# Designing a minibinder for an ascorbate-specific enzyme IIB

The target is the ascorbate-specific phosphotransferase enzyme IIB component from a bacterium of the Terrabacteria group. The binding site takes in a glycine-rich loop, the helix that follows it, and a second loop where nonpolar and charged side chains lie side by side.

Target sequence: MLQILTVCGAGLGSSFACQMSVDAVLKELGVEAKLDHTDISSVGGAKADIILSGKNFEKQFERYTLDCPTIFLDRLVDKNEIKEKLTPVLKDLGVL

The starting binder has 63 residues and three helices: SAEVDAMVRAFAAFFRALRRALGRREFRRSVRQAIRDLRGSEPGPDNRDLHRRIIRASERMLR

Co-folded model of the target and the binder:
């Protein structure tokens, strides 16, 4: 099953807020996935097929070597932006 | 809207569960960081209500 991880700062509320918006987009697209959320300090040990985070965390991701597409959002809870950026990645993975 | 109302309720429920799982100091630190992250991520026009309401829900957890 496709695994999607939303990542924000040390507070889990913002990554959960992003997760809720991703869930809404996936329902609109008819895509099933296992969703989870975590903070930036825990992302190095995570396994996911797609990672989404805020653009303001991009520099902090430089310390990690991740083997999956990572999407940086200008707006964490924006369904339109999430849909626009997530759709091509889903197509590349063959789930659309 | 009904979708936004449901998302705000889920968000508040998430924080209540987190409060039960963490100590008071750790929970409050997590809430303050979430507020900083959300305020640093300006909402698009269609998401202003959701954004404002999840910030306010977070602030209420600090009272």
């Amino acid at each position: 099953m496709l695994q999607i991880l939303t990542v924000c700062g040390a507070g889990l509320g913002s990554s959960f807020a992003c997760q809720m918006s991703v869930d809404a987009v996936l329902k609109e697209l008819g895509v099933e996935a296992k969703l989870d959320h975590t903070d930036i300090s825990s992302v190095g040990g995570a396994k996911a097929d797609i990672i989404l985070s805020g653009k303001n965390f991009e520099k902090q991701f430089e310390r990690y070597t991740l083997d999956c597409p990572t999407i940086f959002l200008d707006r964490l809870v924006d369904k339109n932006e999430i849909k626009e950026k997530l759709t091509p990645v889903l197509k590349d993975l063959g789930v659309l | 809207s009904a979708e936004v109302d449901a998302m705000v309720r889920a968000f508040a429920a998430f924080f209540r569960a987190l409060r039960r799982a963490l100590g008071r100091r750790e929970f409050r630190r997590s809430v303050r960081q979430a507020i900083r992250d959300l305020r640093g991520s300006e909402p698009g026009p269609d998401n202003r209500d959701l954004h404002r309401r999840i910030i306010r829900a977070s602030e209420r957890m600090l009272r």

All structures and judgments about binding here come from computation, and none from experiment. Every mutation is in the binder, and each mutant is built from and compared with the running best, initially the starting design.

## The binder's loop and helix 2

What happens when G44K adds a long, positively charged side chain to the loop before helix 3? The mutant is expected to be a weaker binder. The binder's Gly44 only grazes the target's Arg75 and Asp78, and with lysine there the complex cannot be modelled reliably. The loop may need glycine's flexibility, or the new charge may sit badly near Arg75.

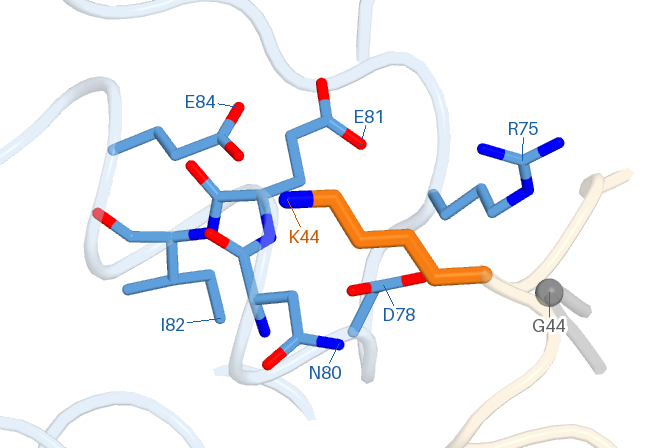
G44K is overlaid on the earlier design's pose, with the old residue in gray, the new one in orange, and target residues including Arg75 and Asp78 in blue. Throughout, dashed lines are the polar contacts of just the one model drawn; the text goes by what most predictions agree on, which may be fewer bonds.

How does A34Y, which puts an aromatic ring on helix 2, fare? The predicted effect is negative. The binder's Ala34 rests against the target's Gly13, whereas the tyrosine mutant has no dependable placement. Because glycine has no side chain, a helix can approach it closely, probably leaving too little room for a ring.

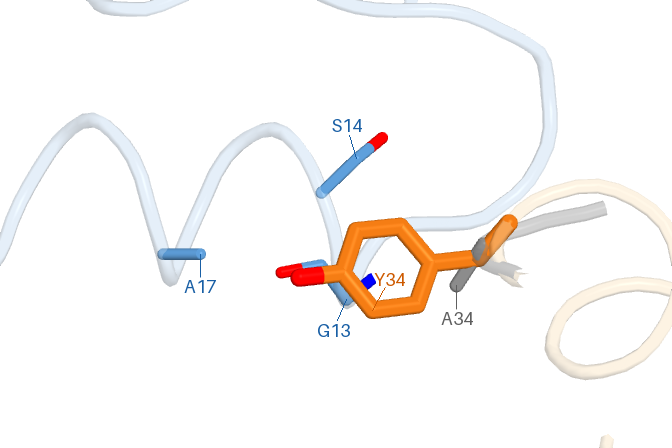
A34Y is overlaid on the earlier pose beside the target's Gly13, Ser14 and Ala17.

## Where helices 1 and 2 meet the target

What comes of pairing F15W with D37G? This mutant is expected to be a weaker binder. In the running best, Phe15 lies against the target's Gly13, while Asp37 hydrogen-bonds to the target's Ser14 and the backbone of its Gly9. The mutant's own contacts are uncertain. Tryptophan adds bulk, and glycine removes a hydrogen-bonding group while tending to loosen a helix, so either could be responsible.

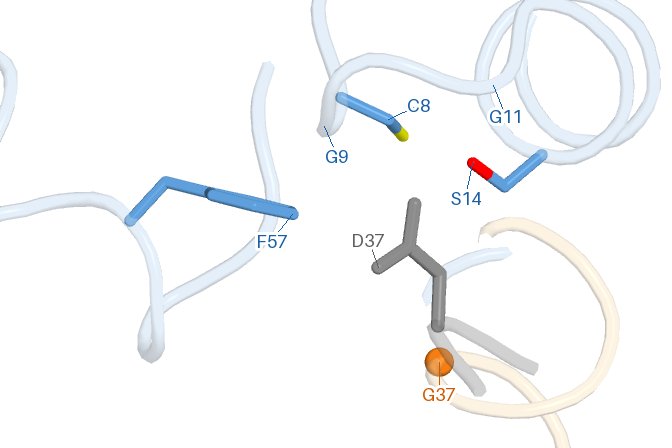
D37G is overlaid on the earlier pose near the target's Gly9, Ser14 and Phe57.

And if D37G is combined with L18Y? The predicted effect is again negative. The binder's Leu18 makes only glancing contact with the target's Leu12, and the mutant yields no trustworthy complex. Suspicion falls on the shared loss of Asp37, whose carboxylate suits hydroxyl and backbone donors, but neither pair isolates that mutation.

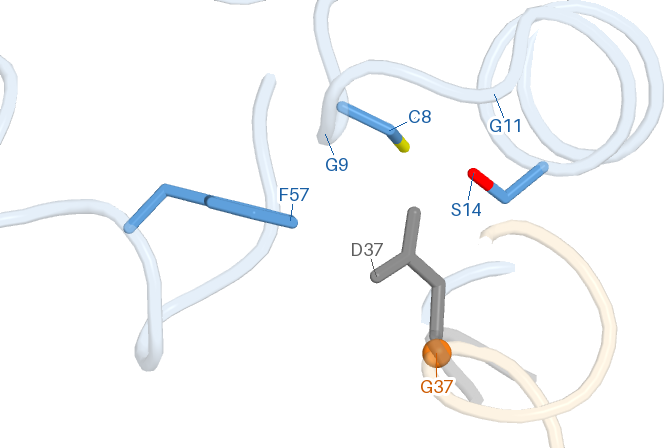
D37G is laid onto the earlier pose among the target's Cys8, Gly9, Gly11, Ser14 and Phe57.

What do M7K in helix 1 and P43T in the loop do together? They are expected to make a weaker binder, so the starting design remains the running best. Its Met7 leans on the target's Met20, and its Pro43 brushes the target's Arg75. The mutant cannot be placed with confidence. Lysine brings charge to a nonpolar contact and threonine relaxes the loop's backbone, but their effects cannot be separated.

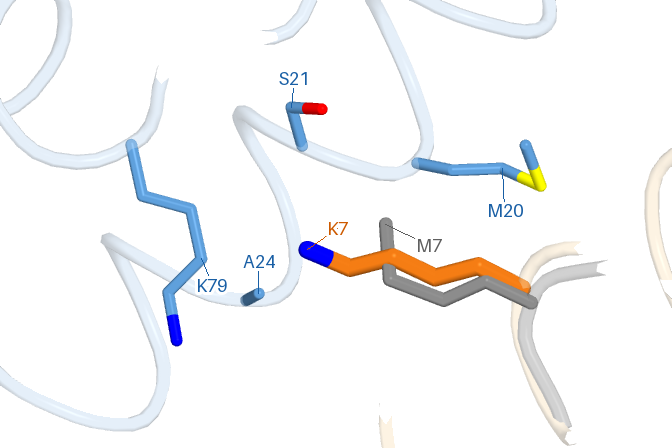
M7K is overlaid on the earlier pose facing the target's Met20, Ser21, Ala24 and Lys79.

## Helix 2 and the glycine-rich loop

How does the design respond when Q33A shortens a polar side chain? The predicted effect is positive, and Q33A is carried forward. The binder's Gln33 presses against the target's Ala10 and Gly11, which alanine only skims. Reduced contact does not itself explain the gain. Alanine may steady the helix, or spare a flexible amide from being confined without a hydrogen-bond partner.

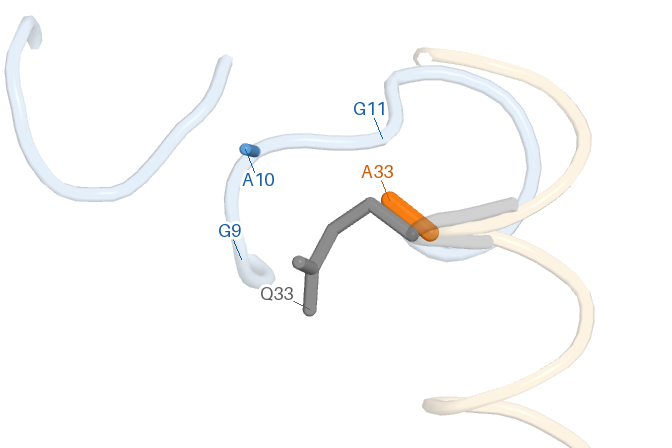
Q33A is shown beside the target's Gly9, Ala10 and Gly11.

What about A34I, a branched, nonpolar replacement one position along? The mutant is expected to be a much weaker binder. Alanine's close fit against the target's Gly13 gives way to a complex too uncertain to interpret. As with tyrosine, crowding is a plausible cause.

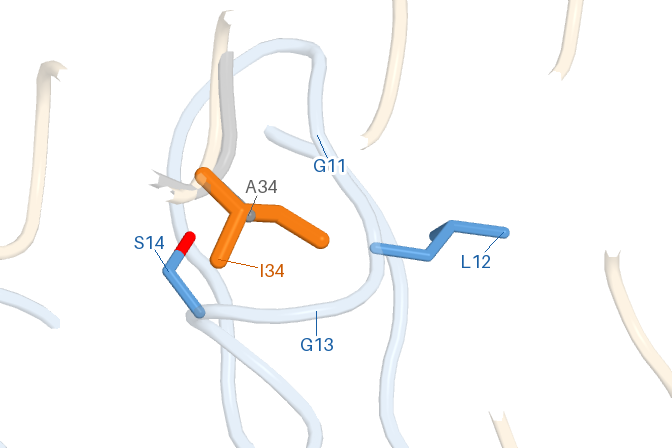
A34I is overlaid on the earlier pose against the target's Gly11, Leu12, Gly13 and Ser14.

How does A34T fare at the same position? The predicted effect is strongly positive, and this mutant becomes the running best. Thr34 keeps alanine's contact with the target's Gly13 and adds hydrogen bonds to the target backbone at Gly11 and Gly13. The binder's Ser30 also settles against Gly11 and hydrogen-bonds to its backbone.

Threonine branches just as isoleucine does, so branching alone is unlikely to be the obstacle. The likelier lesson is that this position suits a compact side chain with a hydroxyl, which can pair with exposed peptide groups. Tyrosine has a hydroxyl too, but carries it at the far end of a large ring.

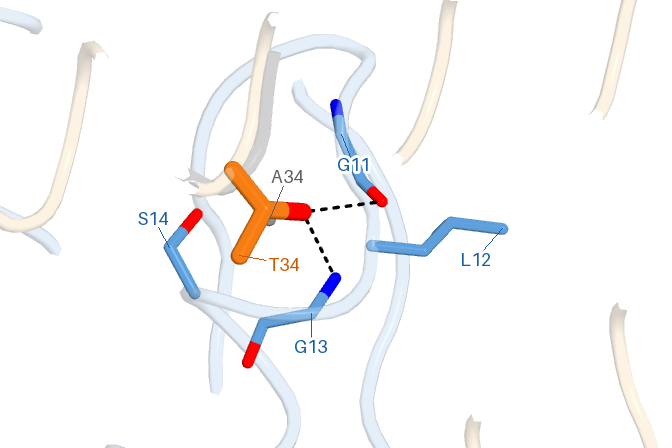
A34T is shown with the target's Gly11, Leu12, Gly13 and Ser14.

## The nonpolar faces of helices 3 and 1

What follows when L50A trims a side chain on helix 3? The result is expected to be a much weaker binder. The binder's Leu50 only just reaches the target's Ser21 and Val77, and alanine makes no lasting contact. Such light contacts hardly explain so large a change, though leucine might also support the binder's own fold.

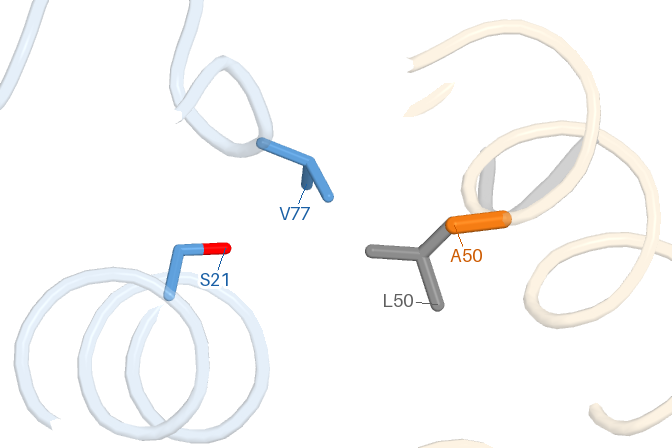
L50A is shown opposite the target's Ser21 and Val77.

What does F11V do in the middle of helix 1? Its predicted effect is strongly negative. The binder's Phe11 spans the target's Gly13, Ala17 and Met20, whereas valine meets the target's Phe16 instead. New contacts appear, including the binder's Ala10 against the target's Met20, but the binder's Ser30 loses its hold on the target's Gly11. A broad ring probably fills the space above the small glycine and alanine, and the interface seems to shift without it.

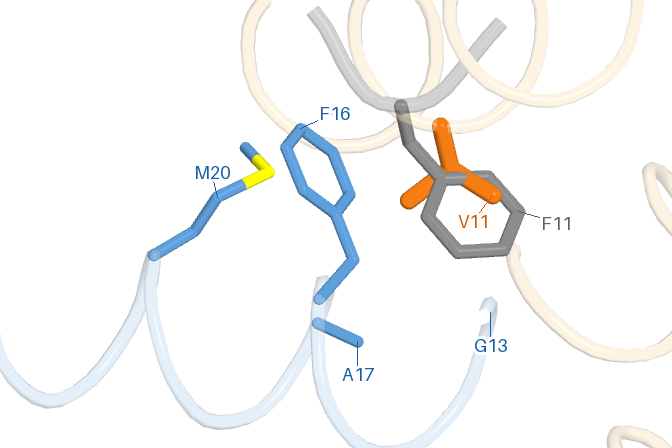
F11V is shown with the target's Gly13, Phe16, Ala17 and Met20.

Farther along that helix, what do F15A and L18V bring? Together they are expected to give a much weaker binder. In the running best, Phe15 covers the target's Gly13, while Leu18 has no persistent partner on the target. No reliable arrangement emerges for the mutant. Shrinking both may remove too much nonpolar bulk from this face, although the share of each is unknown.

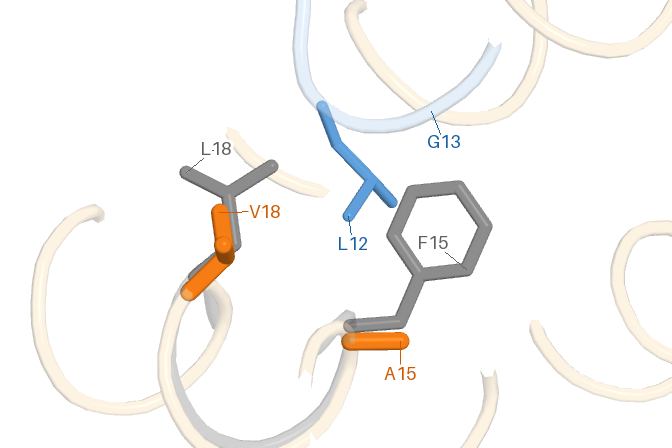
F15A and L18V are shown near the target's Leu12 and Gly13.

## The charged edge around the target's Lys79

How does the pair E3D and D46T compare with the running best? The predicted effect is strongly negative. The binder's Glu3 forms a salt bridge with the target's Lys79, while also lying near the like charge of the target's Glu28. The shorter aspartate holds no regular contact. At binder position 46, threonine preserves aspartate's hydrogen bond to the target's Asn80. The salt bridge is the visible loss, but either mutation could contribute.

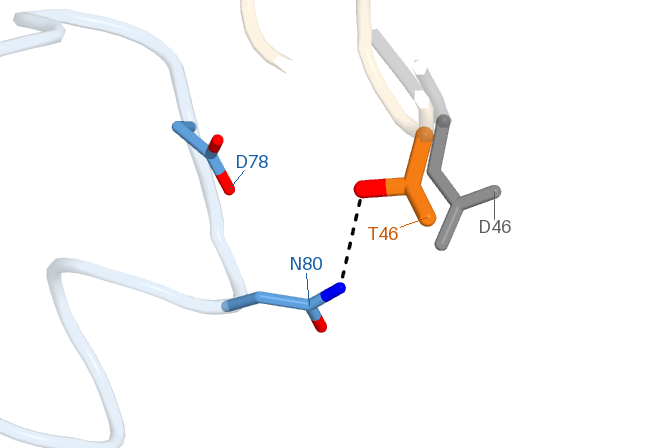
D46T is shown beside the target's Asp78 and Asn80.

What if E3N alone replaces the glutamate with a neutral amide? This mutant is expected to be a much weaker binder. Asn3 has no sustained contact with the target, so the salt bridge to Lys79 is gone. In this design, that attraction appears to outweigh any repulsion from the target's Glu28.

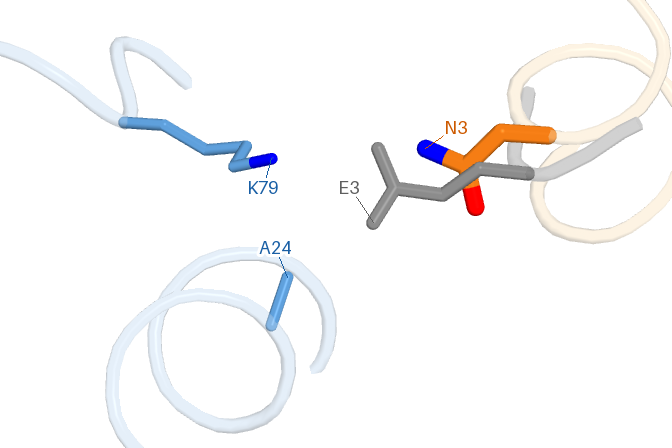
E3N is shown with the target's Ala24 and Lys79.

And what does E3D do by itself? The predicted effect is probably negative, though the call is uncertain. Asp3 also loses the bridge to the target's Lys79, but its charge may retain some attraction at a distance. The larger setback with the earlier pair suggests that D46T adds a cost of its own.

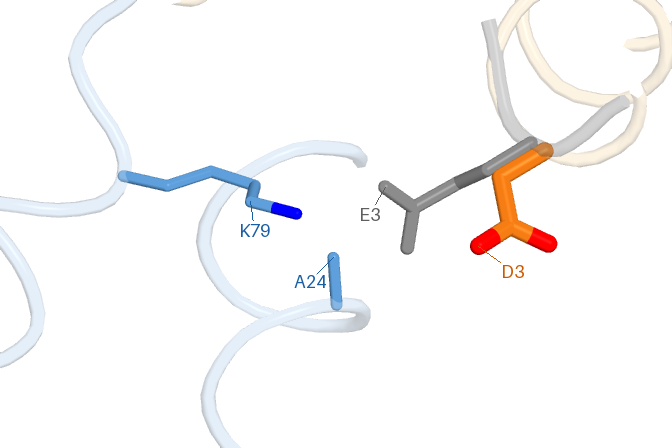
E3D is shown near the target's Ala24 and Lys79.

What happens when N47D puts a negative charge near the start of helix 3? The mutant is expected to be a stronger binder and becomes the running best. Where Asn47 rests on the target's Asp78, Asp47 lies against the target's Val77 and Lys79 and hydrogen-bonds to the Lys79 backbone. The binder's Gly44 also gains a backbone-to-backbone hydrogen bond with Val77, and its Glu3 is no longer close to the target's Glu28.

These changes seem to outweigh the costs. Asp47 sits near the like charge of the target's Asp78, the binder's Phe11 loses contact with the target's Ala17, and the binder's Ser30 loses its hydrogen bond to the target's Gly11.

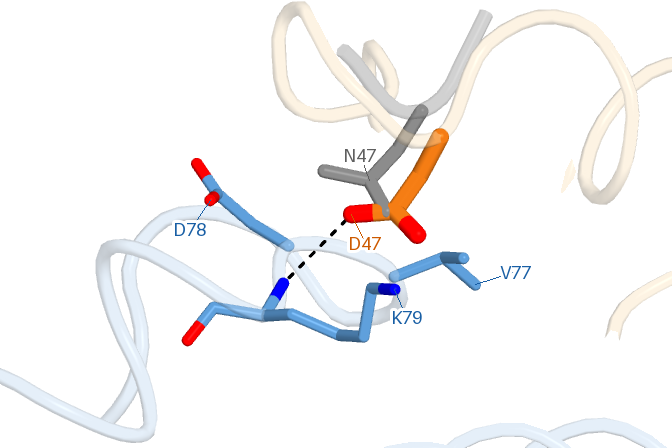
N47D is shown against the target's Val77, Asp78 and Lys79.

## Helix 1 and the start of helix 3

What is the result of combining F15L with D46P? The predicted effect is positive, and both are carried forward. Each loosens a direct contact: Leu15 only grazes the target's Gly13, where phenylalanine lay firmly, and Pro46 gives up the hydrogen bond to the target's Asn80. The binder's Gly44 and Leu50 also lose contacts with the target's Val77.

In exchange, the binder's Phe11 regains the target's Ala17, and its Ser30 hydrogen-bonds to the target backbone at Ala10 and Leu12. Leucine may keep enough bulk while letting the helices resettle, and proline often suits a helix's first turn, but neither can take the credit alone.

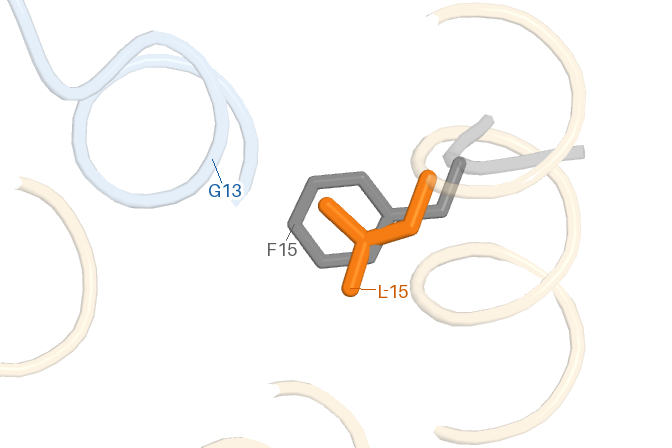
F15L is shown beside the target's Gly13.

How does E3V, a nonpolar replacement, affect this design? The predicted effect is about neutral, and the running best is unchanged. By now the binder's Glu3 merely brushes the target's Ala24, and valine finds no regular partner. The running best has a salt bridge from Asp47 to the target's Lys79, which may explain why the glutamate has become dispensable.

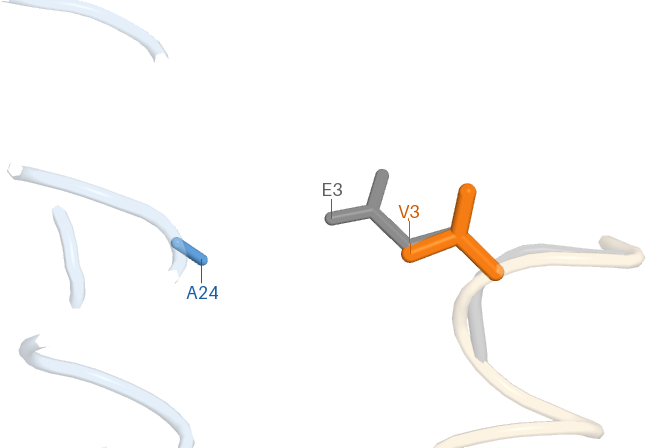
E3V is shown near the target's Ala24.

## The whole interface

The best design overall carries F15L, Q33A, A34T, D46P and N47D. It is expected to be a much stronger binder than the starting design, and its interface is modelled with confidence.

Its sequence: SAEVDAMVRAFAAFLRALRRALGRREFRRSVRATIRDLRGSEPGPPDRDLHRRIIRASERMLR

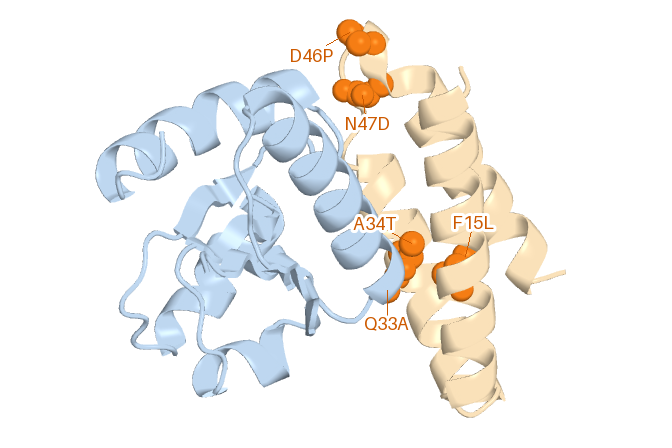
The final complex shows the target in pale blue and the binder in pale orange, with side chains that differ from the start as orange spheres.

Along the target's helix from Leu12 to Met20, the predictions favor a nonpolar binder face made of Met7, Phe11, Phe14 and Leu18. The clearest evidence is for a large ring at position 11, while leucine serves at 15 in combination with Pro46.

At the glycine-rich loop, they favor compact side chains and hydrogen bonding. The binder's Ser30 and Thr34 bond to the target backbone, its Asp37 bonds to the target's Ser14, and alanine suits position 33. Along the target's Leu76 to Lys79, the binder's Ser41, Pro43, Gly44 and His51 make contact, with aspartate preferred over asparagine at 47.

The predictions argue against bulky side chains at binder position 34, lysine at 44, and shrinking Phe11 or Leu50. Less directly, they disfavor glycine at 37 and trimming positions 15 and 18 together. They also favor keeping an acidic side chain within reach of the target's Lys79, whether from binder position 3 or 47.